# Mutating an antibody Fv against a BrxA/BrxB family bacilliredoxin

The starting design is an antibody Fv modelled against a bacterial BrxA/BrxB family bacilliredoxin, with CDR-H2 lying across several target loops. All structures and binding outcomes here are computational estimates, and none has been measured.

Target sequence: MYPTEMTDPIRDEVRAMGMTEATTPAAVTAAVSQPGATLVFVNSICGCAAGGARPGLAKALADSPKKPRVVTVFAGVDREATAAARGQFPEYPPSSPSAALLKDGEVVWFLHRHQIEGRRPEQIAQAFQQAFAAHC

Starting design: VH: QLQLQESGPGLVKPSETLTLTCTVSGGSVSSTYVDWVWIRQPPGKGLEWIGHIDDDLNEDYNPSLKSRVTVSVDTSKNQFSLKLNSVAATDTALYYCARSKWDPEDVKIDIWGQGTLVTVSS VL: QSALTQPASVSGSPGQSITISCTGTSSDIGVYNYVSWYQQHPGKAPELMIYKVSNRPSGVSDRFSGSKSGNTASLTISGLQAEDEADYYCSSPASPTAWVFGGGTKLTVL

Predicted starting complex, target first:
Amino acid sequence: MYPTEMTDPIRDEVRAMGMTEATTPAAVTAAVSQPGATLVFVNSICGCAAGGARPGLAKALADSPKKPRVVTVFAGVDREATAAARGQFPEYPPSSPSAALLKDGEVVWFLHRHQIEGRRPEQIAQAFQQAFAAHC
Amino acid sequence: QLQLQESGPGLVKPSETLTLTCTVSGGSVSSTYVDWVWIRQPPGKGLEWIGHIDDDLNEDYNPSLKSRVTVSVDTSKNQFSLKLNSVAATDTALYYCARSKWDPEDVKIDIWGQGTLVTVSS
Amino acid sequence: QSALTQPASVSGSPGQSITISCTGTSSDIGVYNYVSWYQQHPGKAPELMIYKVSNRPSGVSDRFSGSKSGNTASLTISGLQAEDEADYYCSSPASPTAWVFGGGTKLTVL
Repeated sequence: MYPTEMTDPIRDEVRAMGMTEATTPAAVTAAVSQPGATLVFVNSICGCAAGGARPGLAKALADSPKKPRVVTVFAGVDREATAAARGQFPEYPPSSPSAALLKDGEVVWFLHRHQIEGRRPEQIAQAFQQAFAAHC
Repeated sequence: QLQLQESGPGLVKPSETLTLTCTVSGGSVSSTYVDWVWIRQPPGKGLEWIGHIDDDLNEDYNPSLKSRVTVSVDTSKNQFSLKLNSVAATDTALYYCARSKWDPEDVKIDIWGQGTLVTVSS
Repeated sequence: QSALTQPASVSGSPGQSITISCTGTSSDIGVYNYVSWYQQHPGKAPELMIYKVSNRPSGVSDRFSGSKSGNTASLTISGLQAEDEADYYCSSPASPTAWVFGGGTKLTVL
């Protein structure tokens, strides 16, 4: 387990953004079973999550008139919850961070770590905003 | 008892890709709460962290190398690997694989391989 | 400034105590309590001597001790012996996932 001194601030960050942390498989299943749009965010301790994915998603959530509920799982920390989340989109290669947008239980959009790494938060926010506009 | 052994070429030409593999024995590369780490040491110089990856695909890299480097895990062979693209003479170093163990209370690099010398030369 | 600063060399006589300093910043040593020290004999891999500022792994002599004040960590070796002659490196996280090393200190036992 990563030290809580390193992970607790990251949990605080995602909660402040209005994300629901799912720490168990059951919490993941409950979140994705709800009607409407749900974004499953695979959170990560890595630098491209800290400097890119989380700030980008925060901006997209703040700026978008139509947006999903957001559930997050913490890769490497809440391992069973993370595996359960990845089981909802098994057609996509696993990565950390990543995100899947589900509508009525069906994956309609996916963002891989490969599409996050090396990009600025504004570019990542635009990707989320486009997905929210298209599917929410 | 966990042991790490580096393998790979001792000589690589400039502009080529360096690939090193670390074989894990006495334990599993899929172990939780550990990072698999690459570190290098240029001749007569200090240690430089290259990057690492854990069992849940969290990975990070030294900013000075990030554009050229990848670390990956092969669970079927119980190995992890370093790939460094477009090598130059400044990439000549002794390369170590290592394990960083995450205890609930601490973080430490507690097991090192023996190191493998890689020379970049025409 | 991502590297930690160590003196290039220190020396001491058998039986004496020496201290090796490791100076970082408020972004690494100043905020993280995960300073580690490694001993490296010529031709050998580094070995962990101290972790979490002051903890010794099993099998490391109590002659080795570590401390931290502000942005500076210290390794103290008491009762110097000939086999302590080696290179010593400090390390710290610089973020939750990034590590930095010191430049190394050559310890000579005279």

HC and LC mark the binder's heavy and light chains, and numbering is sequential along each chain shown.

In CDR-H2, HC D55 and D56 form salt bridges with target R79 and R86, respectively, while HC N58 and D60 sit against the target's S44 to G47 loop. HC W102, LC Y34 and LC P93 gather around the target's N-terminal segment. Each variant is compared with the baseline, meaning the best design so far.

## HC N58Q + HC D60W

With HC N58Q + HC D60W, predicted binding drops sharply. In the baseline, HC N58 hydrogen-bonds to target S44 and the A75 backbone, while HC D60 rests on target C46 and bonds to the G47 backbone. The larger replacements may not fit these close polar contacts, but the variant cannot be placed reliably, so that is an inference. The baseline stays.

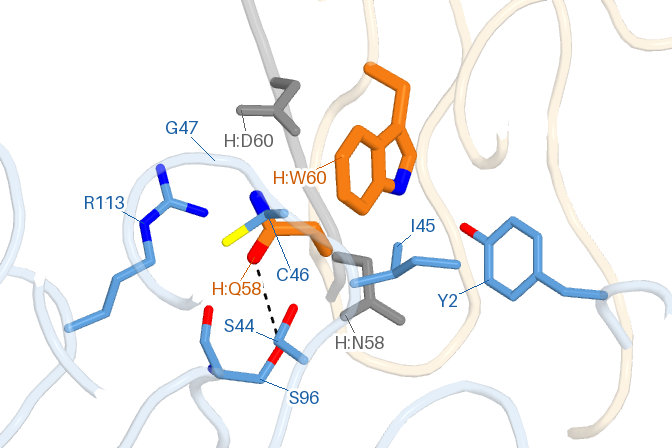
HC N58Q + HC D60W near target S44, I45, C46 and G47, with old side chains gray, new ones orange and target residues blue. These views use one predicted model apiece and draw its polar contacts as dashes; the text counts only contacts that most of the models share.

## HC Y33S + HC L57G

HC Y33S + HC L57G is a probable impairment, and a large one. HC Y33 normally lies against target M1 and R79, and HC L57 against target P94 and S95. The variant has no dependable pose. Both mutations remove packing surface, a plausible cause, and neither is kept.

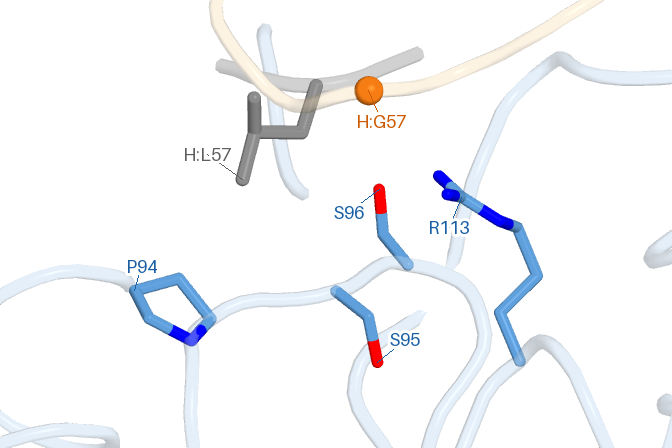
HC L57G beside target P94, S95 and S96.

## HC E59I + HC P104K

For HC E59I + HC P104K, we'd expect stronger binding than the baseline's. HC E59 forms a salt bridge with target R113 but also sits near the negative charge of target E117. Isoleucine removes both charge interactions, and a backbone hydrogen bond now links it to target R113.

HC P104 only grazes target M1 and P3, whereas the lysine rests against M1. Both HC K104 and HC D103 make backbone-to-backbone hydrogen bonds with that methionine. Either site could account for the gain, and both mutations carry forward.

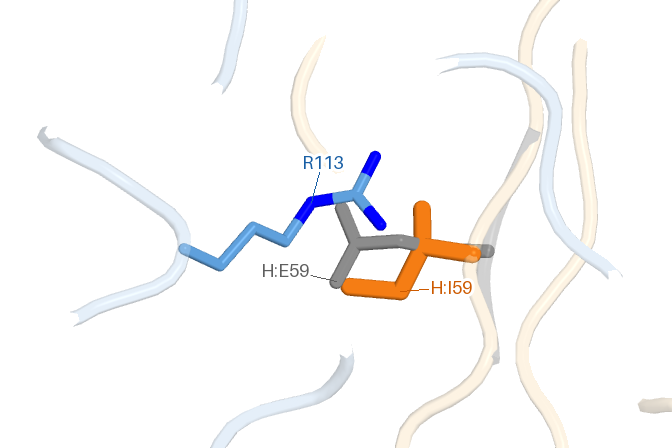
HC E59I beside target R113.

## LC S95F + LC P96N

Once LC S95F + LC P96N is introduced, the modelled interaction strengthens. LC S95 only brushes target M6, and the phenylalanine finds no consistent partner. LC P96 contacts target M6 and I45, while the asparagine lies against target G47.

HC N58 loses its contact with target I45, and HC D103 its bond to target M1, so the contacts don't readily explain the gain. Removing proline may let CDR-L3 settle differently. Both mutations join the baseline.

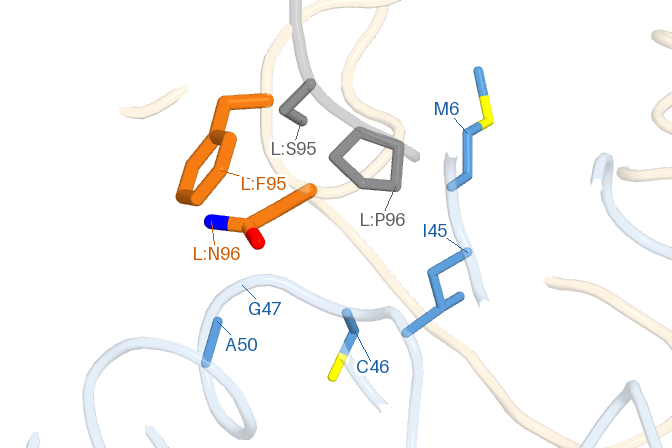
LC S95F + LC P96N near target M6, I45 and G47.

## HC I59E + LC T97D

HC I59E + LC T97D is predicted to make the Fv a far weaker binder. In the baseline, HC I59 contacts target R113 and LC T97 leans on target I45. No trustworthy pose emerges for the variant. Restoring an acid near target E117 and placing another beside hydrophobic I45 could both be costly. The pair is dropped.

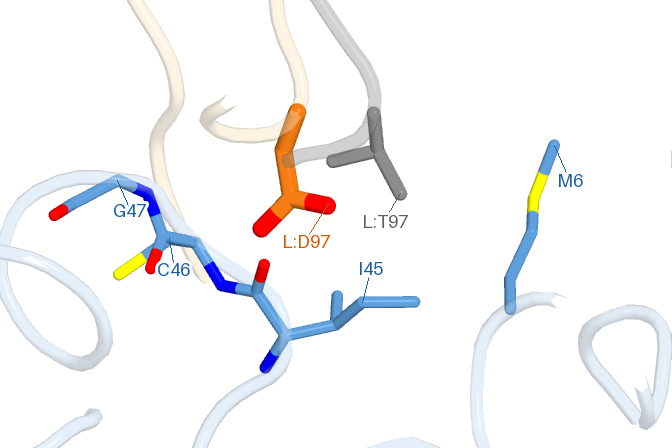
LC T97D laid onto the earlier design's pose, near target M6, I45, C46 and G47.

## HC D54L + HC Y61L

The HC D54L + HC Y61L variant probably binds much worse. HC D54 hydrogen-bonds to target Y2, and leucine can offer only nonpolar contact there. HC Y61 skims target R113 and E117, while its replacement skims only E117. HC N58 also loses its packing against target A75. The missing hydrogen bond is a reasonable suspect, though this pair doesn't isolate it. The baseline is unchanged.

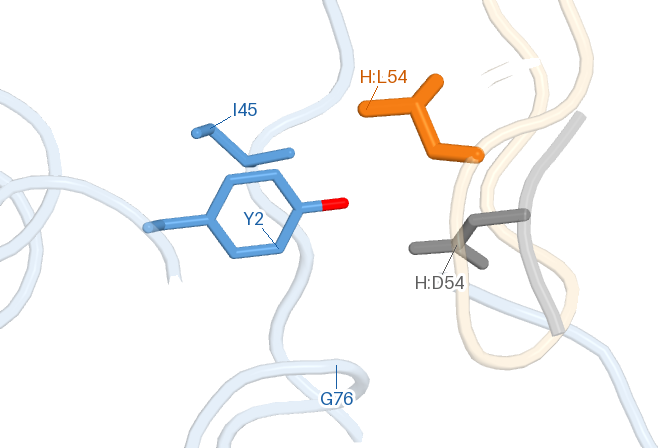
HC D54L among target Y2, I45 and G76.

## HC Y61R

Given HC Y61R, computed binding drops. Where tyrosine makes only glancing contact, arginine forms a salt bridge with target E117 but also approaches the positive charge of target R113. HC W102 gains a backbone bond to target Y2. Repulsion may outweigh these additions, since a charge that suits one member of the target's R113/E117 pair can oppose the other. Tyrosine stays.

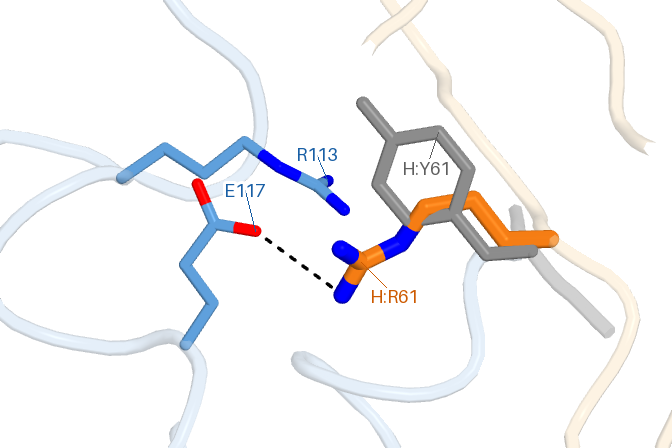
HC Y61R beside target R113 and E117.

## HC L57S + LC P93W

HC L57S + LC P93W is a probable impairment. Serine at HC 57 keeps contact with target S95 but loses P94, while LC 93 touches target M6 as either proline or tryptophan.

Elsewhere, HC Y33 picks up target Y2 and the V77 backbone, HC W102 gains target P3, and LC T97 loses target I45. The lost hydrophobic contacts may matter more than the new ones. Neither mutation is retained.

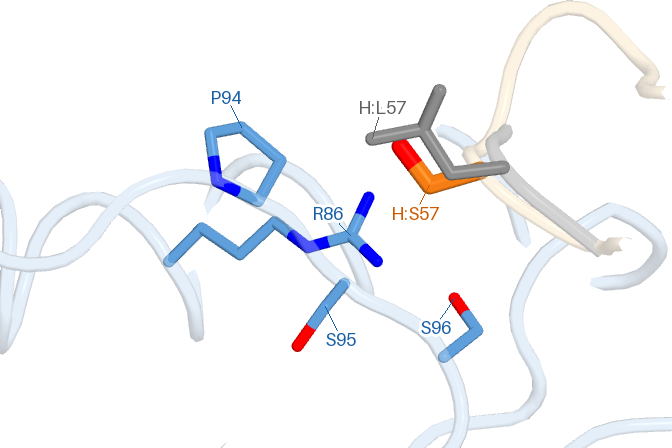
HC L57S near target R86, P94, S95 and S96.

## HC Y33S + HC N58T

For HC Y33S + HC N58T, we'd expect binding far weaker than the baseline's. Serine trades the ring's packing against target M1 and R79 for a hydrogen bond to the M1 backbone. Threonine loses asparagine's bonds to target S44 and A75, leaving only faint contacts, perhaps because its shorter, branched side chain cannot reach those partners. Both losses could contribute, and the baseline holds.

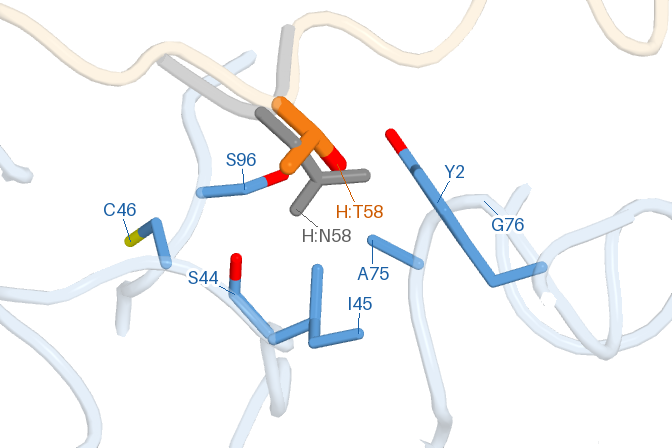
HC N58T among target S44, I45, A75 and G76.

## HC D60L

Once HC D60L is introduced, the predicted interaction weakens. Leucine lies against target I45, giving up aspartate's contact with target C46 and its bond to the G47 backbone.

Some packing appears elsewhere, but HC T32 loses target R79, and the hydrogen bonds from HC I59 to target R113 and LC Y34 to target E5 disappear. This suggests that the aspartate helps position the wider interface. It stays in the baseline.

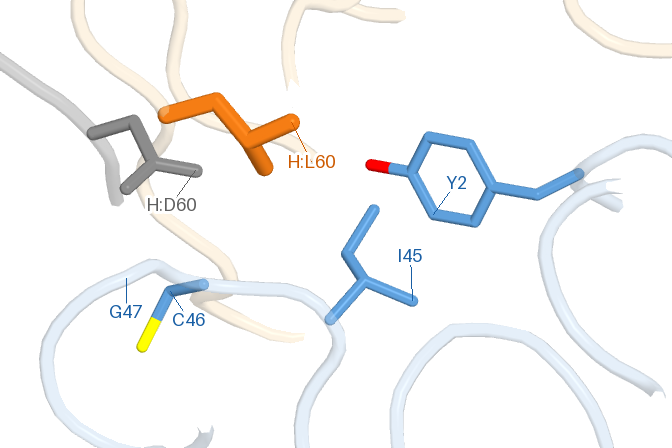
HC D60L beside target I45, C46 and G47.

## HC I59T + HC K104E

HC I59T + HC K104E is expected to leave the Fv much less able to bind. HC I59 normally rests against target R113, and HC K104 bonds to target M1. The variant's placement is too uncertain to assign new contacts. Threonine offers less nonpolar surface, but glutamate could in principle keep the backbone bond at HC 104, so the cause is unresolved. Neither is adopted.

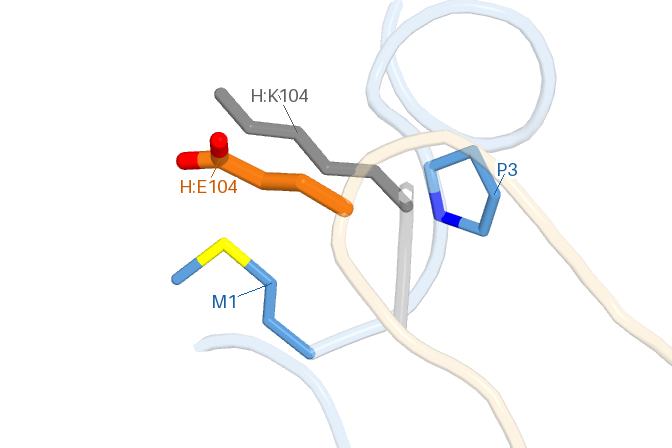
HC K104E near target M1 and P3.

## HC N58T + LC N96V

The HC N58T + LC N96V variant probably binds far worse. Threonine again loses the hydrogen bonds to target S44 and A75, and valine only brushes target G47 and A50, where LC N96 sits firmly against G47. HC D54 gains a salt bridge to target R79, while HC D56 loses target A75.

Every variant replacing HC N58 fares much worse, which points to that asparagine, although each carries a second mutation. The baseline stays.

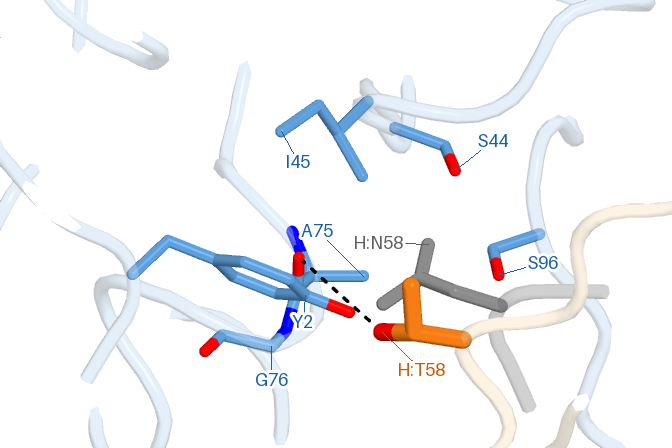
HC N58T with target Y2, S44, I45 and A75.

## HC D35T

With HC D35T, predicted binding rises. This CDR-H1 aspartate hydrogen-bonds to target Y2 in the baseline, whereas threonine hardly reaches it. The contacts alone don't explain the gain. One possibility is that sheltering a charge from water here costs more than the bond returns, especially as HC D54 also bonds to target Y2. The mutation carries forward.

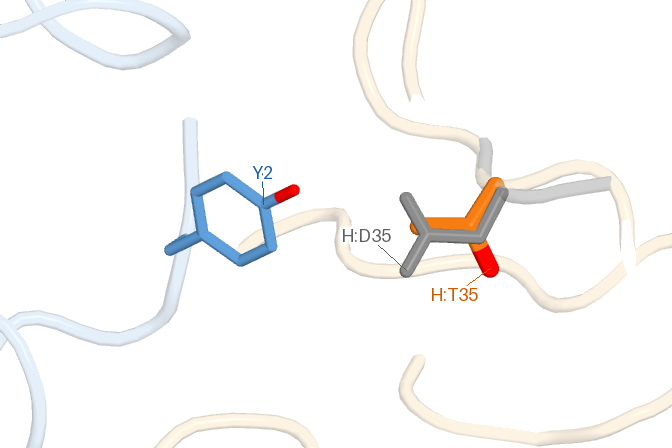
HC D35T beside target Y2.

## HC D55Q

HC D55Q is a probable impairment, by a wide margin. The salt bridge to target R79 becomes a hydrogen bond from a neutral amide. HC D56 also loses its salt bridge to target R86, and HC L57 and I59 lose packing against target S95 and R113, respectively. The short, charged aspartate therefore seems to help seat much of CDR-H2, and it is retained.

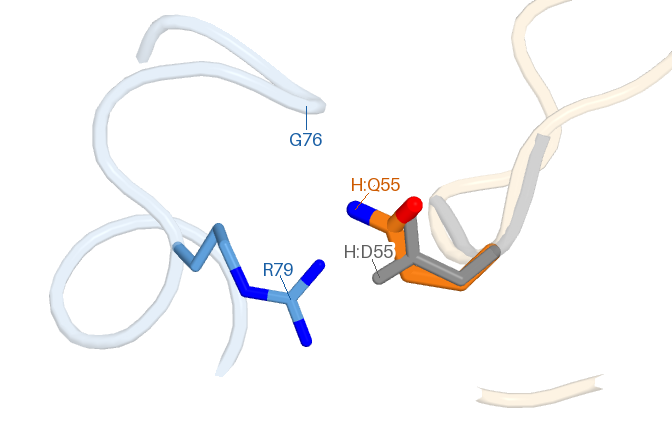
HC D55Q beside target G76 and R79.

## The final design and what the target wants

The best design carries HC D35T + HC E59I + HC P104K + LC S95F + LC P96N and is predicted to bind far better than the start, with a confidently modelled interface.

Final sequence: VH: QLQLQESGPGLVKPSETLTLTCTVSGGSVSSTYVTWVWIRQPPGKGLEWIGHIDDDLNIDYNPSLKSRVTVSVDTSKNQFSLKLNSVAATDTALYYCARSKWDKEDVKIDIWGQGTLVTVSS VL: QSALTQPASVSGSPGQSITISCTGTSSDIGVYNYVSWYQQHPGKAPELMIYKVSNRPSGVSDRFSGSKSGNTASLTISGLQAEDEADYYCSSPAFNTAWVFGGGTKLTVL

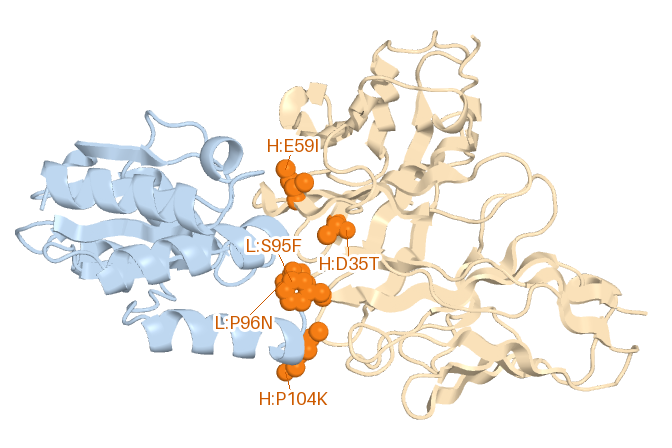
The whole final complex, with the target pale blue, the binder pale orange and side chains that differ from the start as orange spheres.

The predictions favor an interface built on short polar side chains in CDR-H2. Single mutations support aspartate at HC 55, facing target R79, and at HC 60, facing the target's G47 backbone. They also favor threonine over aspartate at HC 35. HC D56 pairs with target R86 but is never varied.

Paired mutations give less direct support to hydrogen bonding by HC D54 and N58, and to bulky packing groups at HC Y33 and L57. They also favor HC I59 with K104, and LC F95 with N96, without separating the partners.

The predictions argue against charged side chains near the target's R113/E117 pair, shrinking the packing residues, and swapping CDR-H2's polar anchors for hydrophobic bulk.